A nanobody against an AsnC/Lrp ligand binding domain

The surface this nanobody covers is made of helices and adjoining loops, where acidic and basic side chains mix with a few nonpolar ones. It belongs to a transcription regulator AsnC/Lrp ligand binding domain-containing protein from unclassified Candidatus Bathyarchaeota.

Target sequence: MRAYIFVKTKPATSLRVVDRIKKRVKEVVQADAIYGRFDAVIIIEAPDLDSINEILYKVIEKDPNIIHTETSLVLSS

Starting nanobody: QVQLVESGGGLVQAGGSLRLSCAASGSSVRDYSLGWYRQAPGKQREVVATSPSDGYTYYADSVKGRFTISRDNDKNTVDLQMNNLKPEDTADYYCRASGVDDDGTYVPYWGQGTQVTVSS

Backbone model:
Amino acid sequence: MRAYIFVKTKPATSLRVVDRIKKRVKEVVQADAIYGRFDAVIIIEAPDLDSINEILYKVIEKDPNIIHTETSLVLSS
Amino acid sequence: QVQLVESGGGLVQAGGSLRLSCAASGSSVRDYSLGWYRQAPGKQREVVATSPSDGYTYYADSVKGRFTISRDNDKNTVDLQMNNLKPEDTADYYCRASGVDDDGTYVPYWGQGTQVTVSS
């Protein structure tokens, strides 16, 4: 199961957030700082929805520079 | 780090029961999410049951009422009681532990698997 996590960060922190999440979550496939509506995107692969939610709650949502996240699941594997 | 070793797989007749056990070593799994997953030949790995450290137990619809997951944080184990087994339950069964390690890294750990074969 693959998820796209769109992240809004505090100003000027998106590169640090991306670097920190890549180091702290082994299941990250790709993470990039981006410009636009969101400041970063994090792509994870995990075996089920509960595993994706665990990563969200235990790591991503605890990051001090992350204000808001929106998660989309990939419809096909 | 956590190492996981599954046991209890084997050959059983349809309608029978098996109990799978997963022993963890290296670190306590008290704060980890524990689960059983299975993979039949030619199919994708699927969730069977999970026991999160701070949430509700989950069961796949195909096993509800037949399978029971139980964790023992003192023995550092997670077990799967499988009752009323069906041929479609035939698969390799894998134990998984996931959580935040001492260095702050979120890591999944997998066992090597144990084979369950259900004959008609």
């Amino acid at each position: 199961m693959r998820a796209y996590i769109f992240v809004k960060t505090k100003p000027a922190t998106s590169l640090r957030v991306v670097d920190r999440i890549k180091k702290r979550v082994k299941e990250v496939v790709q993470a990039d700082a981006i410009y636009g509506r969101f400041d970063a995107v994090i792509i994870i692969e995990a075996p089920d929805l509960d595993s994706i939610n665990e990563i969200l709650y235990k790591v991503i949502e605890k990051d001090p520079n992350i204000i808001h996240t929106e998660t989309s699941l990939v419809l096909s594997s | 780090q956590v190492q996981l070793v599954e046991s209890g797989g084997g050959l059983v007749q349809a309608g029978g029961s098996l109990r799978l056990s997963c022993a963890a070593s290296g670190s306590s799994v008290r704060d980890y999410s524990l689960g059983w997953y299975r993979q039949a030949p030619g199919k994708q790995r699927e969730v069977v049951a999970t026991s999160p450290s701070d949430g509700y137990t989950y069961y796949a619809d195909s096993v509800k009422g037949r399978f029971t997951i139980s964790r023992d944080n003192d023995k550092n184990t997670v077990d799967l009681q499988m009752n009323n087994l069906k041929p479609e339950d035939t698969a390799d069964y894998y134990c998984r532990a996931s959580g935040v390690d001492d260095d702050g890294t979120y890591v999944p750990y997998w066992g090597q698997g144990t084979q369950v074969t259900v004959s008609s």

The target's helices contribute Lys23, Arg24, Asp50, Ser51, Glu54, Ile55, Lys58 and Val59, and its loops Val25, Glu27, Pro47 and Asp48. Numbering runs sequentially along each chain, without an antibody scheme. All structures and binding effects here are computed, and none has been tested by experiment. Each mutant is built from and compared with the best design so far, called the reference.

What happens with V29I/Y56S, in CDR1 and CDR2? The mutant ranks about level with the start, which remains the reference. Neither position holds a steady target contact before or after. Elsewhere, binder Ser33 gains packing against target Glu54 and binder Thr50 a hydrogen bond to target Asp50, while binder Ser98 and Tyr106 lose their bonds to Glu54.

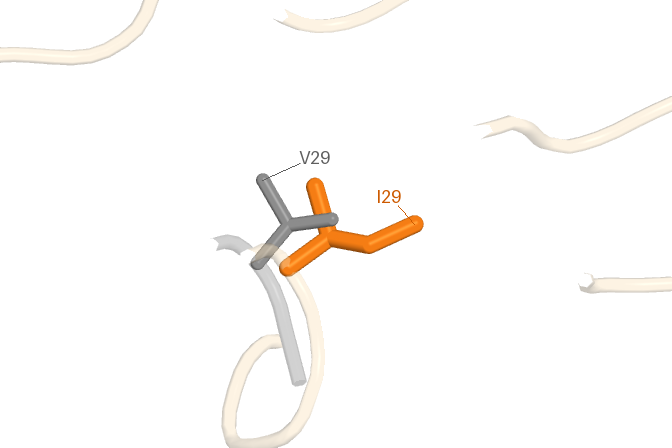
V29I is shown with no target residue near enough to draw; in close-ups, old side chains are gray, new ones orange and target residues blue. The close-ups each come from a single predicted structure, whose polar contacts are dashed; only those that persist from model to model count as bonds in the text.

How does T105S/V107E fare in CDR3? Predicted affinity falls. Binder position 105 still rests against target Arg24, and 107 against target Lys26. A glutamate beside a lysine looks attractive, but no salt bridge appears, so the mutant may give up nonpolar surface for little return.

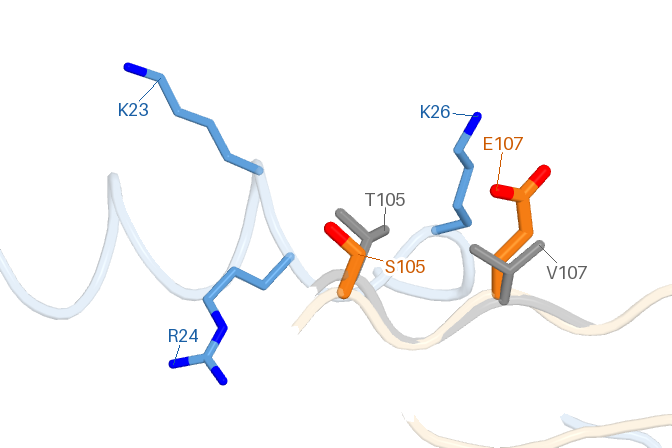
T105S/V107E is shown with target Lys23, Arg24 and Lys26.

What about T50H/R96I/Y106E, spanning CDR2 and CDR3? The predicted loss is large, and the binder cannot be placed reliably. In the reference, binder Arg96 forms a salt bridge with target Glu27 and a hydrogen bond to target Ser51, while binder Tyr106 lies against target Val25, Glu54, Ile55 and Val59. A carboxylate probably suits that nonpolar and acidic patch poorly, though the three effects cannot be separated.

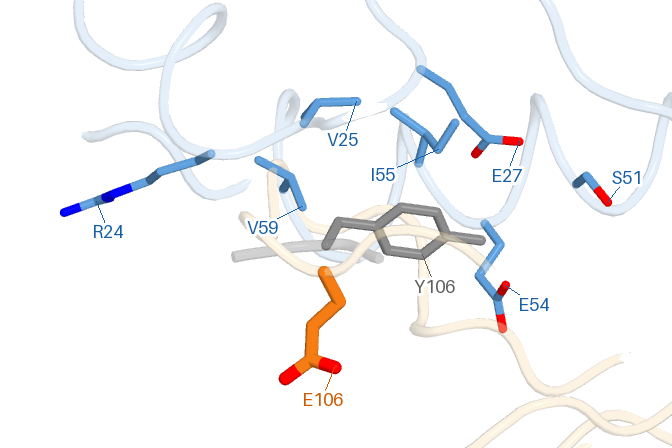
Y106E is laid onto the reference pose near target Val25, Glu54, Ile55 and Val59.

Does R30S/Y56R, in CDR1 and CDR2, change anything? It ranks higher and becomes the reference. Neither position steadily touches the target in either form. The contact shifts seen with V29I/Y56S recur, and binder Thr105 also meets target Lys26. Since those shared shifts bring no gain in the earlier mutant, the contacts offer little explanation.

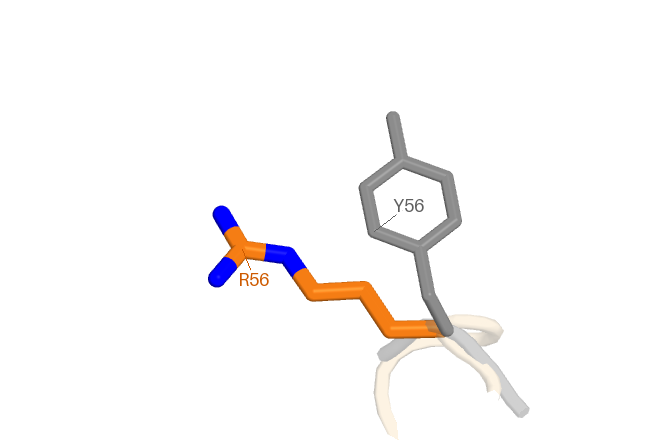
Y56R is shown with no target residue close enough to draw.

Where does Y58F/Y106Q, replacing a tyrosine in both CDR2 and CDR3, land? It ranks far lower, with no trustworthy binding geometry. Binder Tyr58 only grazes target Asp50, whereas binder Tyr106 packs extensively and makes backbone hydrogen bonds with target Arg24 and Lys26. Losing the ring at 106 is the likelier cause, although it is not tested alone.

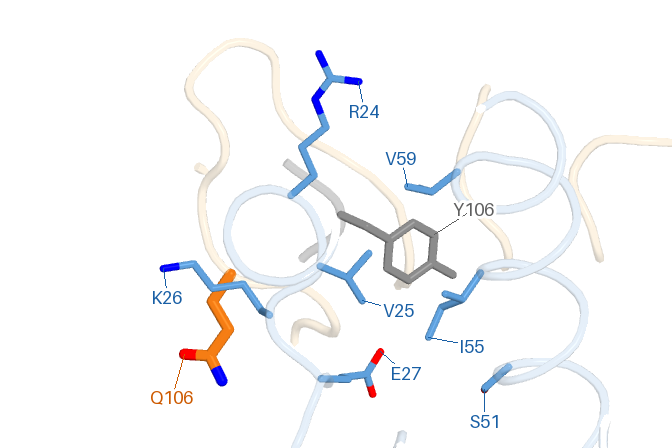
Y106Q is laid onto the reference pose near target Arg24, Val25, Ile55 and Val59.

What follows from V29I/T57I/P108A, one replacement in each CDR? Predicted affinity rises, and all three are carried forward. Binder positions 29 and 57 remain without steady contacts, and Ala108 only brushes target Glu27, against which the proline packs.

The surrounding contacts rearrange. Binder Ser33 trades packing for a hydrogen bond to target Glu54, binder Ser98 bonds to the same glutamate, and binder Asp54 pairs with target Lys58. Binder Asp31 loses a backbone bond to that lysine, and binder Arg96 its salt bridge to target Glu27. Removing the proline may let CDR3 settle differently, but no single replacement can take the credit.

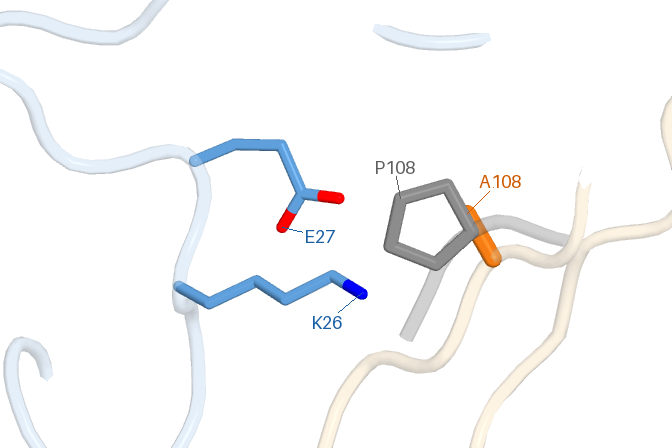
P108A is shown beside target Lys26 and Glu27.

What does S53D do on its own in CDR2? It is predicted to stabilize the complex and joins the reference. Binder Ser53 hardly reaches target Lys58, but the aspartate forms a salt bridge with it, while binder Asp54 gives up its own. The lysine changes partners, which suggests that position 53 presents a negative charge to it better.

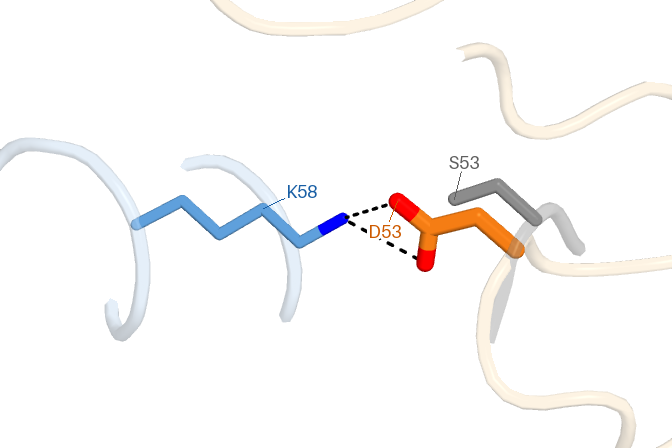
S53D is shown beside target Lys58.

What if Y106F removes just a hydroxyl from CDR3? Predicted affinity is essentially unchanged, and the reference keeps tyrosine. Phenylalanine retains the backbone bond with target Arg24 and the packing against target Glu27, Glu54 and Ile55. The hydrogen bond to Glu54 goes, as does binder Val100's contact with target Val59. The ring appears to matter more than its hydroxyl.

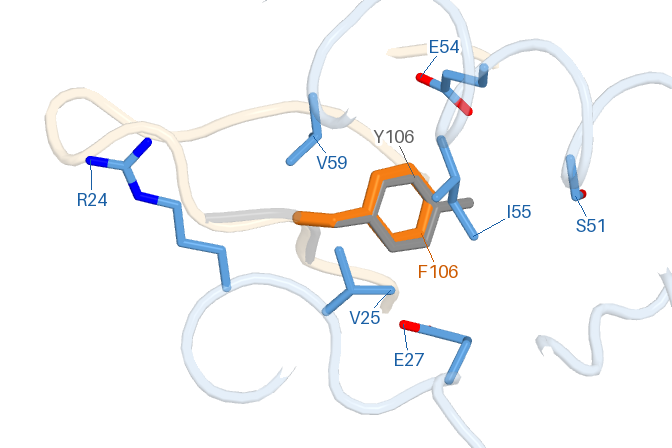
Y106F is shown among target residues including Arg24, Glu27, Glu54 and Ile55.

How does CDR3 take S98A/G99Y/V100F? The combination is computed to be strongly unfavorable, leaving the pose uncertain. In the reference, binder Ser98 bonds to target Glu54, binder Gly99 skims it, and binder Val100 sits against target Lys58 and Val59. Alanine cannot make the serine's bond, and two new rings may crowd the helix.

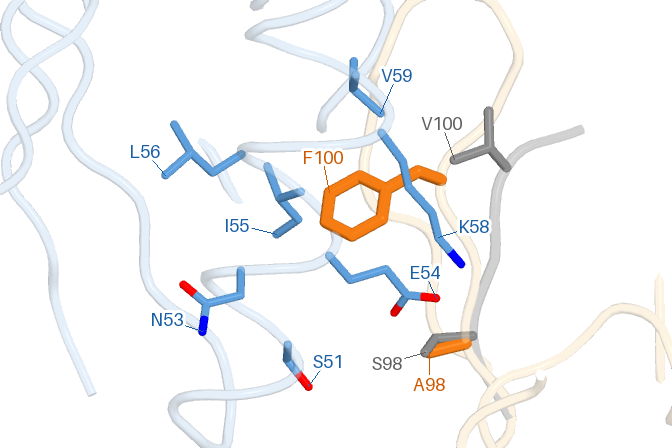
S98A and V100F are laid onto the reference pose near target Glu54, Lys58 and Val59.

And S28T/D53S/V100I, spread over all three CDRs? Predicted affinity falls sharply. Binder position 28 has no steady contact either way, Ser53 gives up the salt bridge to target Lys58, and binder Ile100 touches that lysine but no longer target Val59. Reversing S53D probably accounts for some of the loss, and the altered packing may add to it.

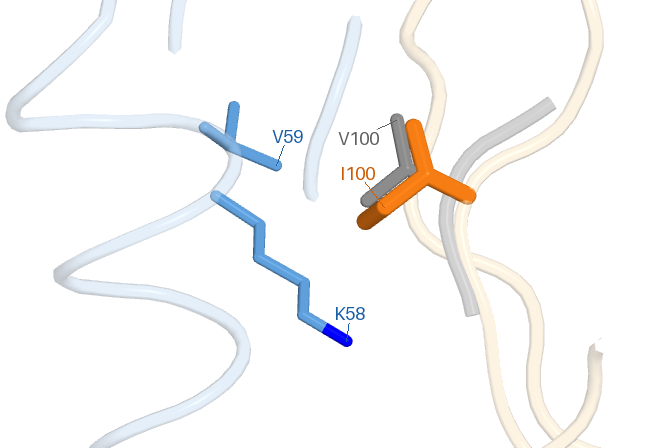
V100I is shown with target Lys58 and Val59.

What comes of P52Y/D53S in CDR2? The result is a large predicted loss. Binder Pro52 makes only glancing contact with target Asp50, while tyrosine packs against it and hydrogen-bonds to it. However, binder Thr50 loses its own bond to Asp50, and the salt bridge to target Lys58 disappears.

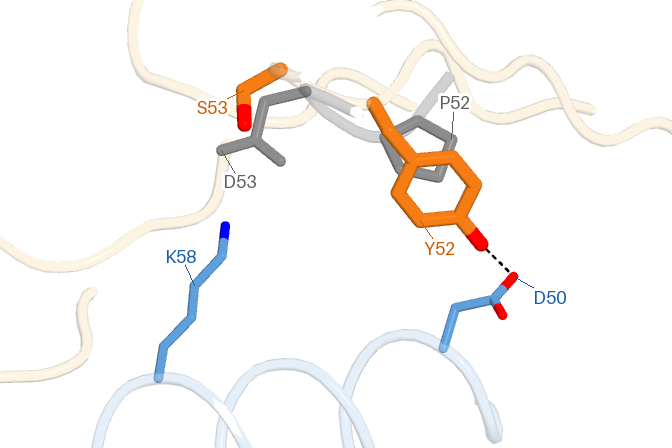
P52Y/D53S is shown with target Asp50 and Lys58.

What is the effect of a lysine in CDR3, through S98K? It is predicted to destabilize the complex severely, and no dependable pose emerges. Binder Ser98 hydrogen-bonds to target Glu54, so a positive charge might seem a natural partner. The likely obstacle is length, with lysine unable to fit where a small hydroxyl does.

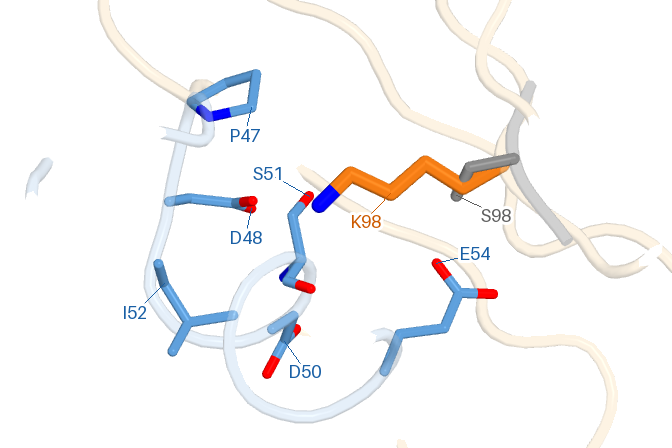
S98K is laid onto the reference pose near target Asp50, Ser51 and Glu54.

How does V100Y/G104W, also in CDR3, compare? It ranks far lower, and its placement is unresolved. Tyrosine replaces the compact valine against target Lys58 and Val59, and tryptophan replaces a glycine that just reaches target Arg24 and Val59. Either the bulk or the loss of glycine's backbone freedom could disturb the loop.

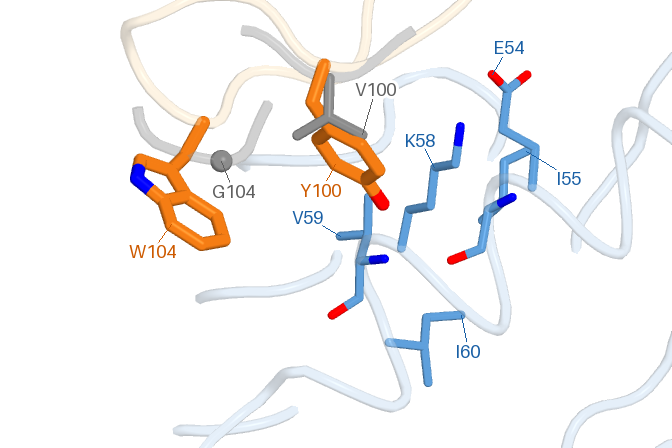
V100Y/G104W is laid onto the reference pose near target Ile55, Lys58 and Val59.

Does removing a CDR3 charge with D103S matter? The replacement is computed to be about neutral and is not kept. Aspartate and serine both merely brush target Arg24, so there is no steady salt bridge to lose.

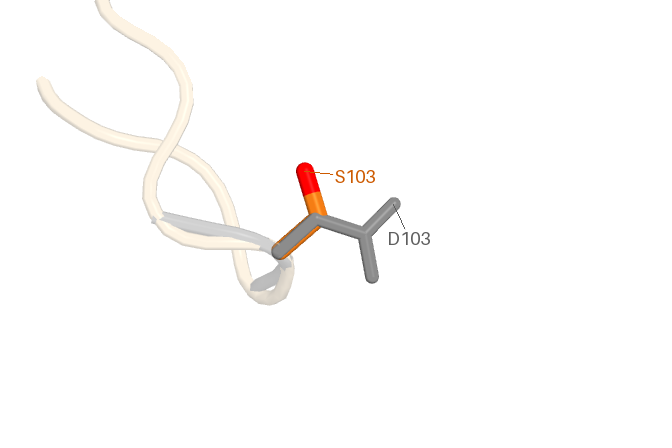
D103S is shown with no target residue within drawing range.

What should we expect from T50I/D53E/V100F, across CDR2 and CDR3? Predicted affinity drops steeply, with no reliable model of the complex. Isoleucine lacks the hydroxyl that binder Thr50 offers target Asp50, glutamate lengthens the side chain paired with target Lys58, and phenylalanine adds bulk beside target Val59. Any of these could contribute.

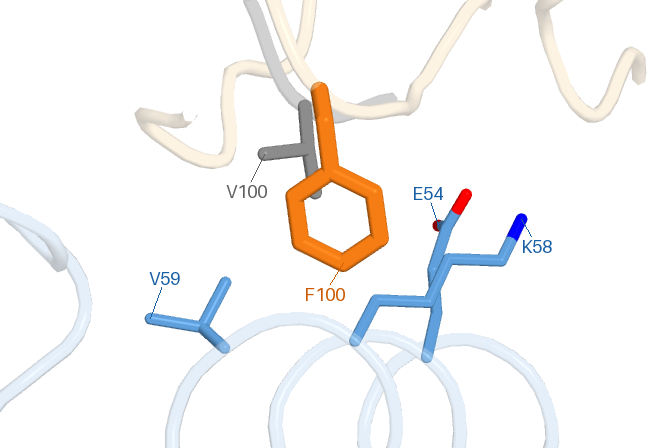
V100F is laid onto the reference pose near target Glu54, Lys58 and Val59.

What do two aspartates, S33D/V100D, bring to CDR1 and CDR3? They are computed to be highly unfavorable, and the binder finds no convincing position. Binder Ser33 hydrogen-bonds to target Glu54, which an aspartate would probably repel. At binder position 100, a charge could pair with target Lys58 but would be a poor match for target Val59.

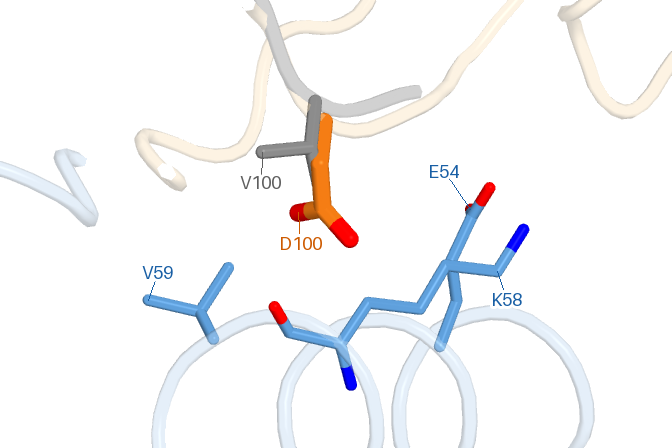
V100D is laid onto the reference pose beside target Glu54, Lys58 and Val59.

What does P52Y do alone? It ranks far lower, even with binder Asp53 in place. The tyrosine again packs against and bonds to target Asp50, and binder Thr50 again loses its bond there. Packing is also lost between binder Val47 and target Asp48, and between binder Val100 and target Val59. The ring seems to win its local contact by unsettling the wider interface.

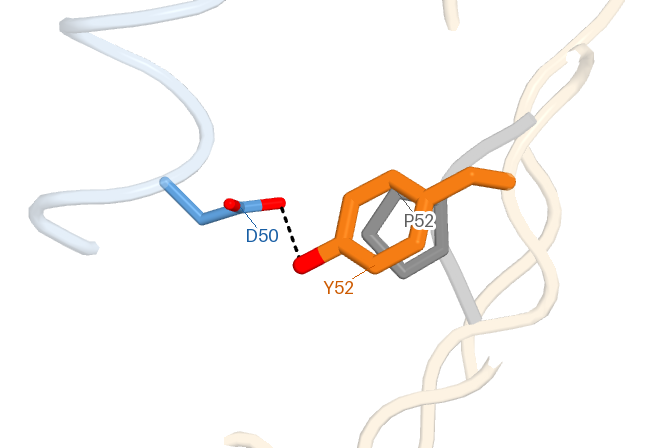
P52Y is shown beside target Asp50.

And with a CDR3 replacement added, as P52Y/G99T? The predicted loss is again large. Binder Tyr52 takes over target Asp50 from binder Thr50, and binder Thr99 lacks even glycine's faint contact with target Glu54. A new backbone hydrogen bond between binder Asp103 and target Arg24 apparently cannot compensate.

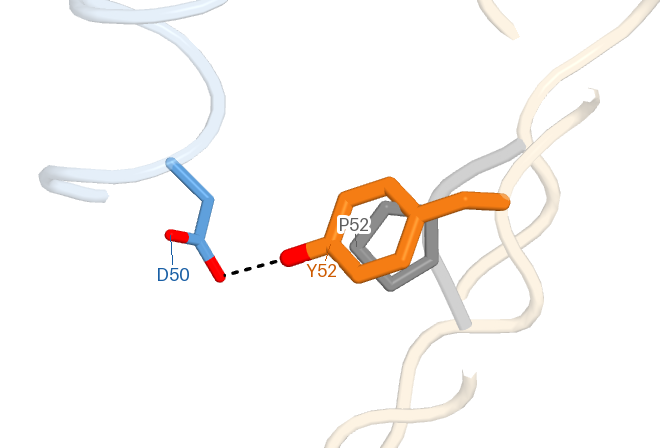
P52Y in this mutant is shown with target Asp50.

Where does R96Q/T105V/Y106D, all in CDR3, leave the design? It is predicted to destabilize the complex greatly, and the pose is undetermined. In the reference, binder Arg96 touches target Pro47 and bonds to target Ser51, and binder Thr105 rests on target Arg24. Aspartate at 106 swaps the ring for a charge near target Glu27 and Glu54, a plausible cause that this mutant does not isolate.

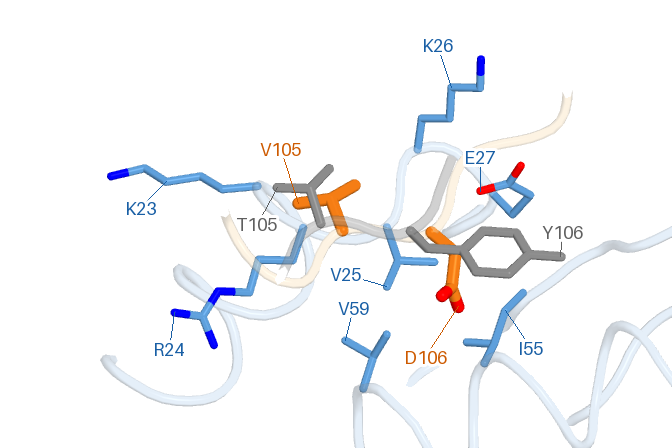
T105V and Y106D are laid onto the reference pose near target Arg24, Glu27, Ile55 and Val59.

The best design overall carries V29I/R30S/S53D/Y56R/T57I/P108A. It ranks far higher than the start, and its interface is predicted with confidence.

Final nanobody: QVQLVESGGGLVQAGGSLRLSCAASGSSISDYSLGWYRQAPGKQREVVATSPDDGRIYYADSVKGRFTISRDNDKNTVDLQMNNLKPEDTADYYCRASGVDDDGTYVAYWGQGTQVTVSS

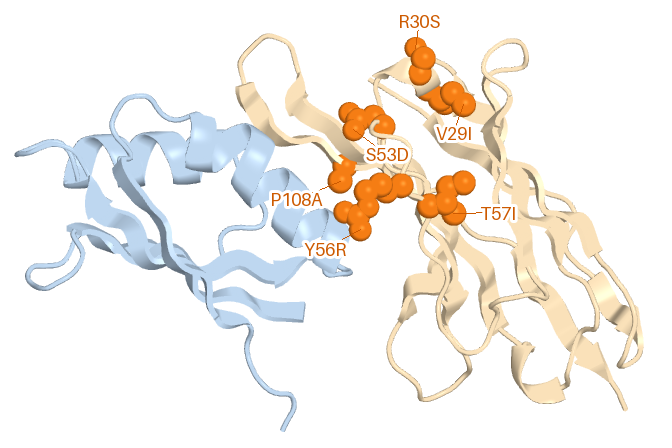
The whole final complex is shown with the target pale blue, the binder pale orange and side chains that differ from the start as orange spheres.

What, then, does this target want from a binder? The predictions favor an aromatic ring at binder position 106, tyrosine or phenylalanine, lying against target Glu27, Glu54 and Ile55, with its backbone bonded to target Arg24. They favor aspartate at binder position 53 for target Lys58, and small hydroxyl side chains facing the target's acids: binder Ser33 and Ser98 for Glu54, and binder Thr50 for Asp50. A compact valine at binder position 100 appears to suit target Lys58 and Val59, though it is never replaced alone. Binder Arg96 and the unvaried framework residues Tyr37, Val47 and Trp110 cover the target loop at Pro47 and Asp48, and binder Thr105 leans on target Arg24.

The predictions disfavor tyrosine at binder position 52 and lysine at 98, each on its own. With less certainty, because the evidence comes from combined replacements, they also disfavor an acid or amide in place of the ring at 106, and extra bulk or negative charge at 100.